An arginine gives this site its character: it sits on a β-strand of the target, with a glutamate two residues before it, beside a surface that is otherwise largely greasy. The target is a spike base protein of the RCAP_Rcc01079 family from Roseobacteraceae, and the sequence shown may be only one of its domains. The binder is a nanobody. No affinity has been measured here: structures and outcomes alike are computed.

Target sequence: MTPSDTTDLAEVAIGLYVETGGALEMTTVRGETRTVQVADFSILPVGVTRVHATGTTASGIHALVLT
Starting binder: DVQLVESGGGLVQAGGSLRVSCAASGRTFSINAMGWFRQAPGKEREFVAAIDTSRGSTYYADSVKGRFTISRDSAKNTVYLQMNSLKPEDTAVYYCAAERFDYDSDGDILSVTNYWGQGTQVTVSS

Numbers run sequentially along each chain. The target's arginine is Arg34 and its glutamate is Glu32. In the starting model, the binder's third hypervariable loop (CDR3) lies along this strand. Its Asp108 rests against Arg34 but also sits near the like-charged Glu32, while Leu110 and Val112 pair backbone to backbone with the target's Gln37. Val112 also reaches target residues Val38, Ser42 and Leu44. The second loop (CDR2) covers a greasy patch: Ala50 meets the target's Ile43, and Tyr59 meets its Ile14, Pro45 and Leu64. Framework residues Phe37, Arg45, Phe47 and Trp116 gather around the target's Phe41, Tyr17 and Ile43.

## Mutant 1: position 59

When phenylalanine in place of Tyr59 is modeled, the complex with the target is predicted to be unaffected. The incumbent stays as it is. Tyr59, in CDR2, lies against the target's Ile14, Pro45 and Leu64, and phenylalanine keeps all three contacts. The substitution removes only a hydroxyl, which probably contributes little in this model because the ring still covers the same greasy patch.

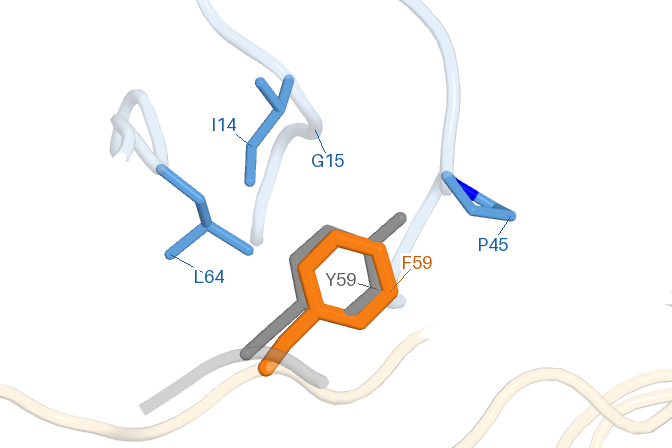
Phenylalanine (orange) in place of Tyr59 (gray), with the target's Ile14, Gly15, Pro45 and Leu64 in blue. Each close-up shows one of several predicted models, with close polar atoms joined by dashes; a bond that most other predictions lack is treated as absent in the text.

## Mutant 2: position 52

I'd call asparagine in place of Asp52 neutral for binding the target, as a prediction. The incumbent is retained. Asp52 sits in CDR2 at the edge of the interface, with only a faint touch on the target's Pro45, and asparagine has the same faint touch. The substitution removes a negative charge, but proline offers no charge to answer it, which may be why little changes.

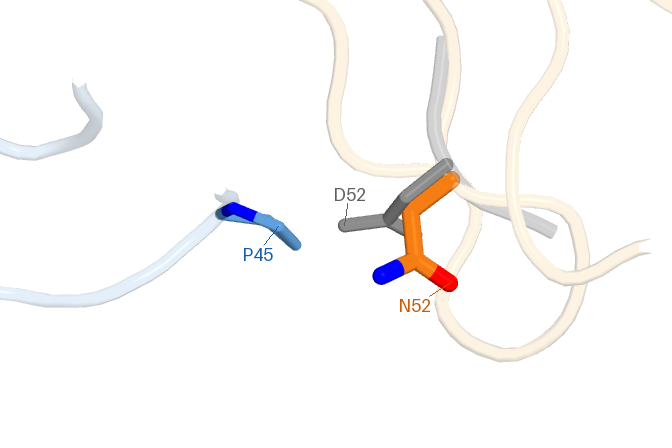
Asparagine in place of Asp52, with the target's Pro45.

## Mutant 3: position 59

Entry — leucine in place of Tyr59, binder against the target: no predicted change from the incumbent, which stands. Leucine keeps contact with the target's Leu64 but gives up Ile14 and Pro45. Nearby, the binder's Ala50 loses its contact with Ile43, while Asn114 gains one with the target's Ala39. Leucine is smaller and not aromatic, yet it is still greasy, and that may be enough to offset the lost contacts.

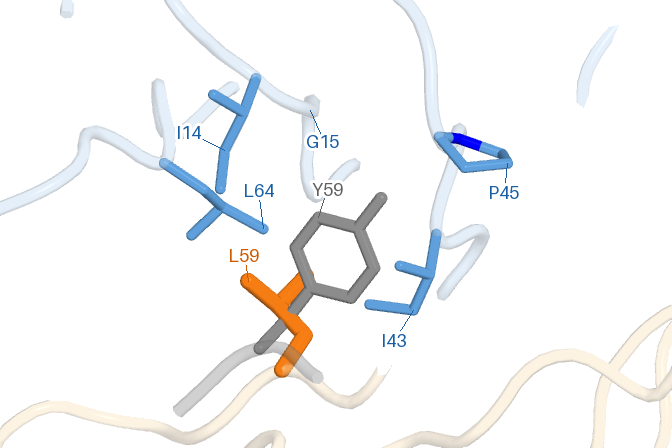
Leucine in place of Tyr59, with the target's Ile14, Gly15, Ile43, Pro45 and Leu64.

## Mutant 4: position 50

Introducing histidine in place of Ala50 into the binder raises its predicted affinity for the target. This mutant becomes the incumbent. Ala50 is a small CDR2 residue against the target's Ile43, and histidine meets the same isoleucine. The likely gain is size, since a ring can cover more of Ile43 than a methyl group can. Elsewhere the changes are mixed: Val112 gains backbone pairing with the target's Ala39 but loses Leu44, and Tyr59 loses Pro45.

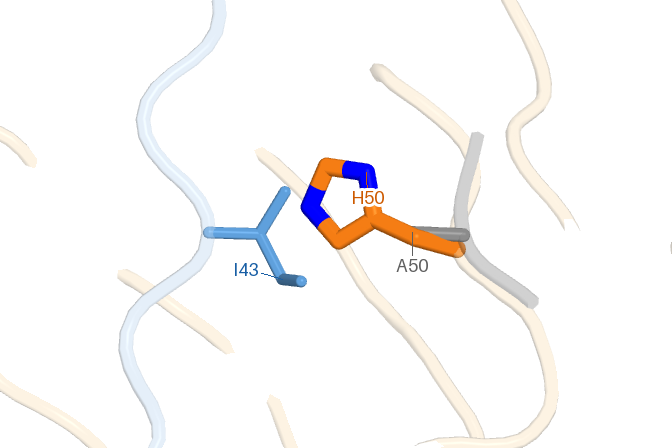
Histidine in place of Ala50, with the target's Ile43.

## Mutant 5: positions 52, 108 and 112

When threonine in place of Asp52, histidine in place of Asp108 and isoleucine in place of Val112 are modeled together, the complex with the target is predicted to be stabilized. All three carry forward in the new incumbent. Thr52 now rests on the target's Pro45, where Asp52 had no steady contact. His108 stays against Arg34, gains a hydrogen bond to it, and no longer brings a negative charge near Glu32. Ile112 keeps Val38 and Ser42 and adds Leu44, though its backbone pairing with Ala39 is absent. Easing the charge clash is a plausible contributor, but the three substitutions arrive together and none can be credited alone.

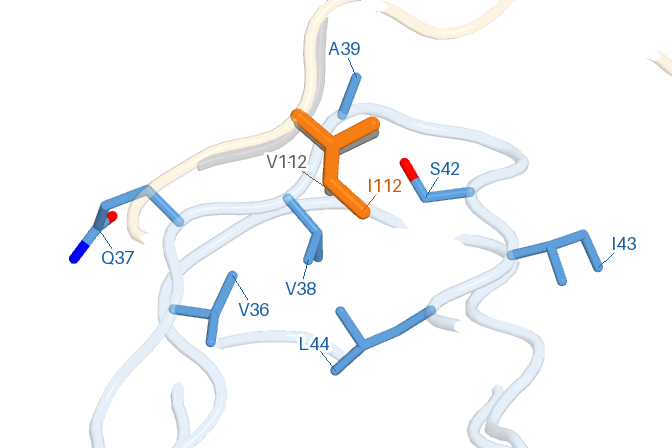
Isoleucine in place of Val112, with the target's Val36, Gln37, Val38, Ala39, Ser42, Ile43 and Leu44.

## Mutant 6: position 102

I'd call glutamate in place of Asp102 a winner for binding the target, as a prediction. It becomes the incumbent. Position 102 is in CDR3, but neither the aspartate nor the glutamate has a steady contact with the target. The charge is unchanged and the side chain is slightly longer. The one recorded difference is a loss, the hydrogen bond from the binder's Asn114 side chain to the backbone of the target's Phe41. The contacts do not explain this gain.

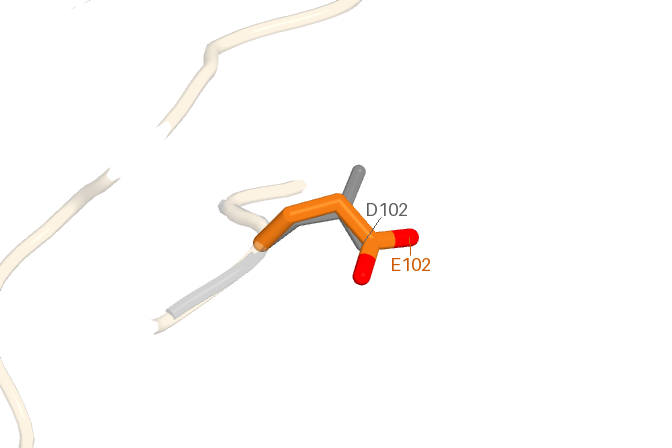
Glutamate in place of Asp102, with no target residue close enough to be drawn.

## Mutant 7: position 112

Entry — leucine in place of Ile112, binder against the target: a large predicted regression from the incumbent, which stays. In the incumbent, Ile112 pairs through its backbone with the target's Gln37 and Ala39 and covers Val38, Ser42 and Leu44. Leucine keeps the Gln37 pairing, Val38 and Ser42, but loses the Ala39 pairing and Leu44, touching Ala39 with its side chain instead. The two residues are equally greasy and equal in size, so the difference probably lies in where the side chain branches.

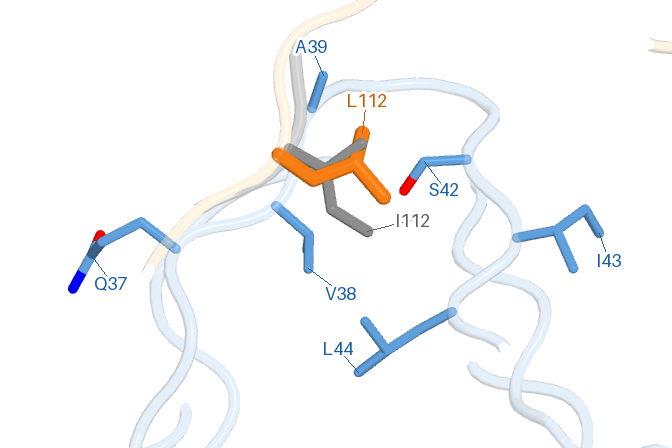
Leucine in place of Ile112, with the target's Gln37, Val38, Ala39, Ser42, Ile43 and Leu44.

## Mutant 8: position 59

Introducing histidine in place of Tyr59 into the binder lowers its predicted affinity for the target. The incumbent remains. Tyr59 now has a side-chain hydrogen bond to the backbone of the target's Ile14, as well as its contacts with Ile14, Pro45 and Leu64. Histidine keeps the three contacts but not the hydrogen bond. It is also a more polar ring, which probably suits this greasy patch less well than tyrosine does.

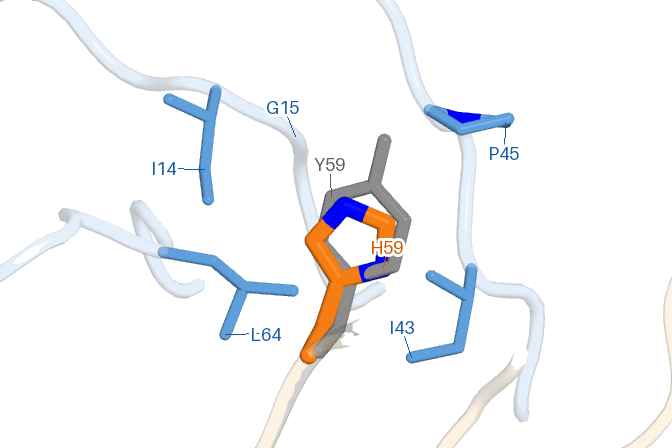
Histidine in place of Tyr59, with the target's Ile14, Gly15, Ile43, Pro45 and Leu64.

## Mutant 9: positions 101, 111 and 112

When valine in place of Phe101, glycine in place of Ser111 and valine in place of Ile112 are modeled together, the complex with the target is predicted to be strongly destabilized. The incumbent is kept. Before the change, Phe101 covers the target's Pro45, Ser111 touches Gln37, and Ile112 spans Val38, Ser42 and Leu44. The mutant's placement on the target is too uncertain for its new contacts to be read. All three substitutions trim CDR3 side chains, so lost bulk is a reasonable suspect, but the blame cannot be divided.

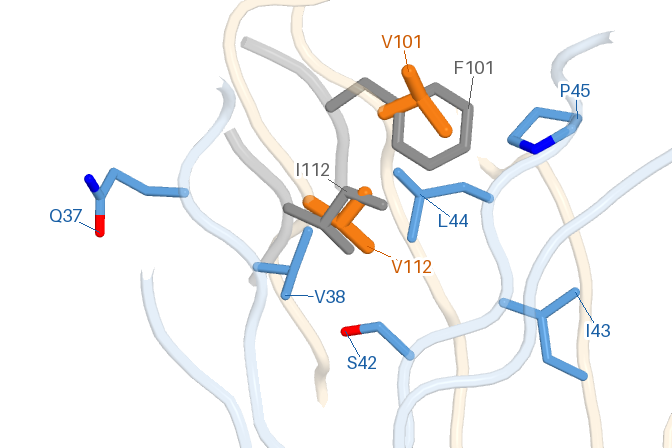
Valine in place of Ile112 and valine in place of Phe101, with the target's Gln37, Val38, Ser42, Ile43, Leu44 and Pro45.

## Mutant 10: position 108

I'd call glutamine in place of His108 neutral for binding the target, as a prediction. The incumbent holds. His108 lies against the target's Arg34 and hydrogen-bonds to it; glutamine keeps the contact but loses the hydrogen bond. That bond therefore seems to add little in the model. Both side chains are polar, and glutamine, like a neutral histidine, brings no negative charge near Glu32.

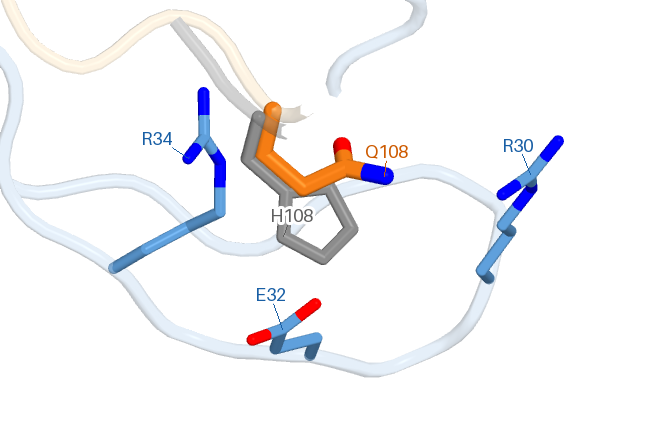
Glutamine in place of His108, with the target's Arg30, Glu32 and Arg34.

## Mutant 11: position 59

Entry — aspartate in place of Tyr59, binder against the target: a large predicted regression from the incumbent, which stays. Aspartate retains only Leu64, losing Ile14, Pro45 and the hydrogen bond to Ile14's backbone. Asn114 regains its hydrogen bond to the backbone of the target's Phe41, with no net benefit. A small charged group in place of a large ring probably pays a cost for sitting among greasy residues.

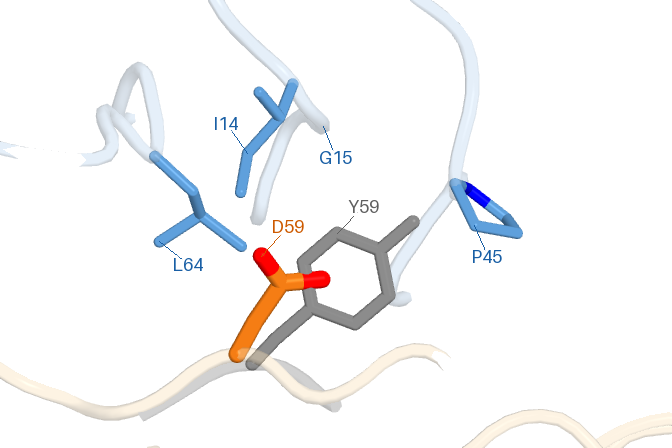
Aspartate in place of Tyr59, with the target's Ile14, Gly15, Pro45 and Leu64.

## Mutant 12: position 101

Introducing tryptophan in place of Phe101 into the binder sharply lowers its predicted affinity for the target. The incumbent is unchanged. Phe101, in CDR3, covers the target's Pro45, and tryptophan touches the same proline, so the listed contacts do not account for the loss. Both side chains are aromatic, which leaves tryptophan's extra bulk as the likeliest problem.

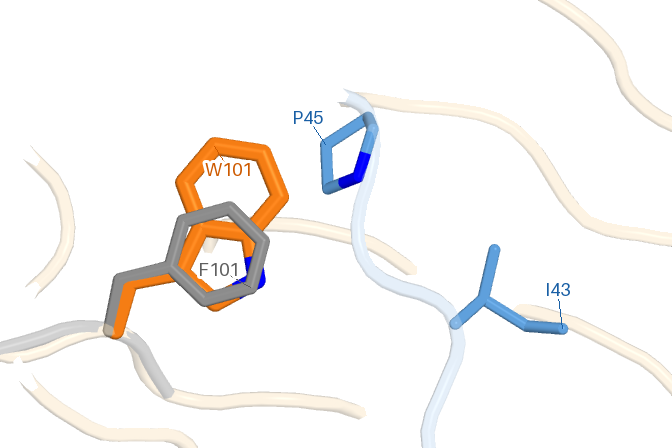
Tryptophan in place of Phe101, with the target's Ile43 and Pro45.

## Mutant 13: position 109

When valine in place of Ile109 is modeled, the complex with the target is predicted to be strongly destabilized. The incumbent stays. Ile109 sits in CDR3 against the target's Leu44, and valine still reaches it. Asn114 even gains contact with Ala39 and a hydrogen bond to Phe41's backbone. Valine is one carbon smaller, so thinner cover over Leu44 may matter, though the contacts alone would not suggest so large a drop.

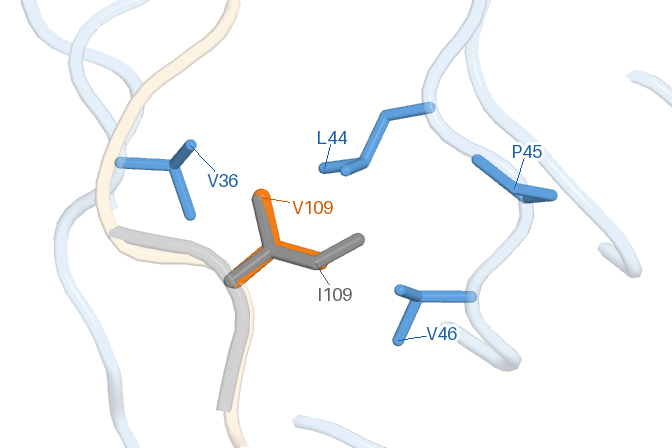
Valine in place of Ile109, with the target's Val36, Leu44, Pro45 and Val46.

## Mutant 14: positions 50, 59 and 113

I'd call phenylalanine in place of His50, glycine in place of Tyr59 and methionine in place of Thr113 a clear loser for binding the target, as a prediction. The incumbent survives. Phe50 keeps Ile43 and adds the target's Pro45 and Leu64, but Gly59 is left with a trace of Ile14, and Met113 loses Thr113's faint touch on Ala39. Losing the whole side chain at 59 probably uncovers greasy surface that Phe50 only partly reclaims. The trio cannot show whether Phe50 alone helps or harms.

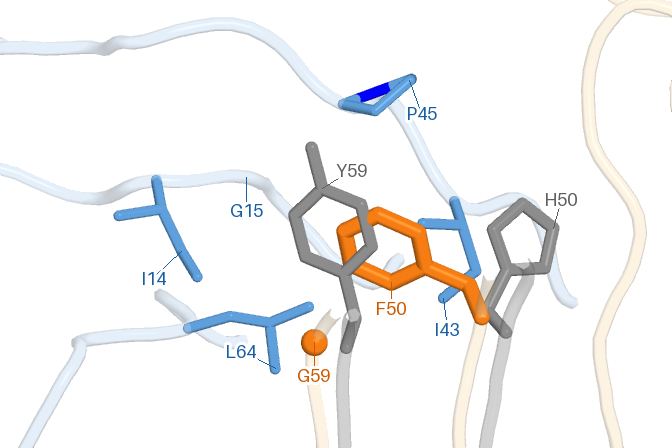
Glycine in place of Tyr59 and phenylalanine in place of His50, with the target's Ile14, Gly15, Ile43, Pro45 and Leu64.

## Mutant 15: positions 50, 52 and 108

Entry — alanine in place of His50, aspartate in place of Thr52 and aspartate in place of His108, binder against the target: a large predicted regression from the incumbent, which stands. These substitutions restore the starting residues at three positions. Ala50 still meets Ile43, Asp52 has only a slight touch on Pro45, and Asp108 stays against Arg34 but is again near Glu32. Tyr59 loses its hydrogen bond to Ile14's backbone, and Ile112 its pairing with Ala39. Renewed like-charge repulsion at Glu32 may contribute, but the shares are not separable.

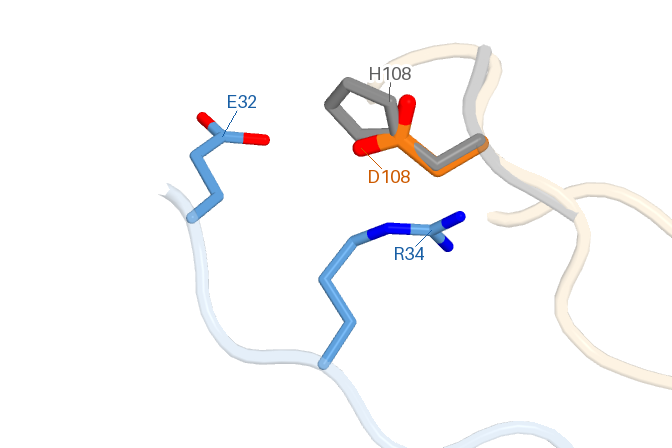
Aspartate in place of His108, with the target's Glu32 and Arg34.

## Mutant 16: position 110

Introducing glycine in place of Leu110 into the binder lowers its predicted affinity for the target. The incumbent remains. Leu110 pairs backbone to backbone with the target's Gln37, and glycine keeps that pairing. The leucine side chain has no listed contact of its own, so the contacts do not explain the loss. Glycine's lack of a side chain may leave the loop less firmly shaped.

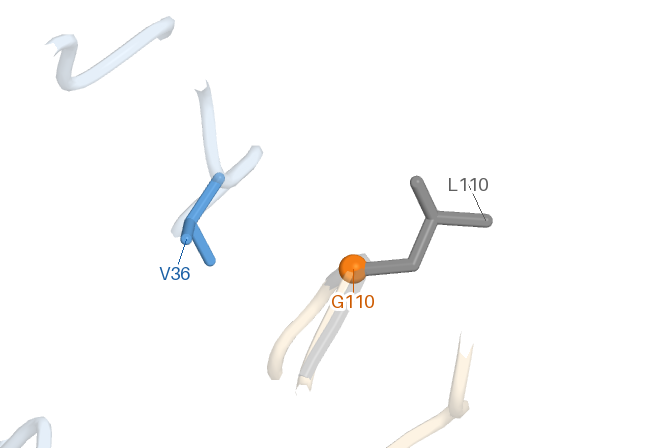
Glycine in place of Leu110, with the target's Val36.

## Mutant 17: positions 99, 101 and 112

When glutamine in place of Glu99, leucine in place of Phe101 and leucine in place of Ile112 are modeled together, the complex with the target is predicted to be strongly destabilized. The incumbent is kept. Glu99's side chain hydrogen-bonds to the backbone of the target's Ile43, Phe101 covers Pro45, and Ile112 is the residue already examined in mutant 7. The new placement is too uncertain to read contacts from. Leucine at 112 does comparable harm alone, so the other two substitutions remain unjudged.

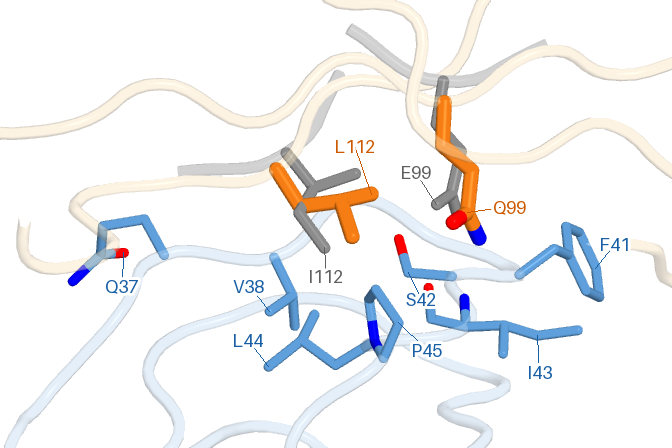
Leucine in place of Ile112 and glutamine in place of Glu99, with the target's Gln37, Val38, Phe41, Ser42, Ile43, Leu44 and Pro45.

## Mutant 18: position 111

I'd call valine in place of Ser111 a winner for binding the target, as a prediction. It becomes the incumbent. Ser111, in CDR3, touches the target's Gln37, and valine touches it too, while neighboring Ile112 loses Ser42. Valine is larger and greasier than serine, so it may cover the carbon portion of Gln37's side chain better.

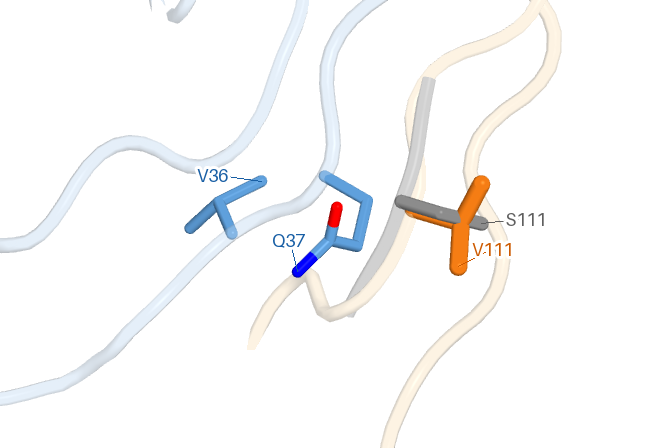
Valine in place of Ser111, with the target's Val36 and Gln37.

## The final design

The last incumbent is the overall best, predicted to be far better than the starting binder. It carries His50, Thr52, Glu102, His108, Val111 and Ile112.

Final binder: DVQLVESGGGLVQAGGSLRVSCAASGRTFSINAMGWFRQAPGKEREFVAHITTSRGSTYYADSVKGRFTISRDSAKNTVYLQMNSLKPEDTAVYYCAAERFEYDSDGHILVITNYWGQGTQVTVSS

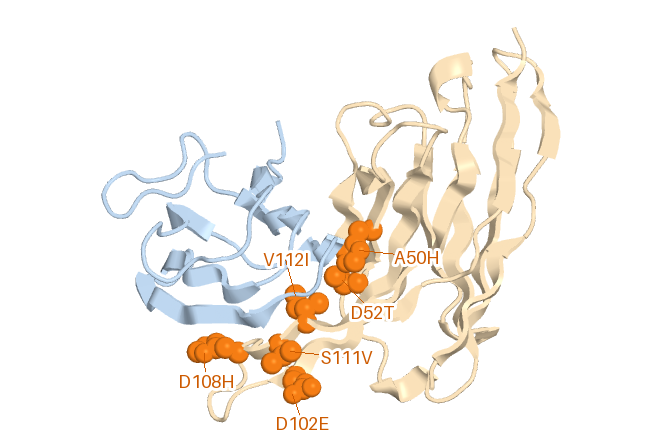
The whole final complex, with the target in pale blue, the binder in pale orange, and the side chains that differ from the start as orange spheres.

## What this target wants

The predictions favor a binder that lays greasy side chains of the right size over the target's Ile14, Ile43, Leu44, Pro45 and Leu64, and pairs its CDR3 backbone with Gln37.

Position 59 wants a greasy or aromatic side chain. Tyrosine, phenylalanine and leucine rank alike in the early background; histidine is worse and aspartate far worse in a later one. Position 112 favors isoleucine: leucine alone is strongly unfavorable, while valine is less certain because it changes only in company. Isoleucine at 109 and phenylalanine at 101 also look closely fitted, since valine at 109 and tryptophan at 101 each cost a great deal alone.

At position 50, histidine improves on alanine against Ile43; phenylalanine is untested by itself. At 111, valine improves on serine, and leucine at 110 is better kept than cut to glycine. Near Arg34 and Glu32, position 108 accepts histidine or glutamine equally, and aspartate is best avoided, though the evidence against it comes only from combined changes. Threonine at 52 likewise has only combined support. Glutamate at 102 helps without a visible reason.

The main things to avoid are a charge on the greasy patch, a negative charge beside Glu32, and casual resizing of CDR3 side chains. Contacts that survive a substitution do not guarantee that its predicted strength does.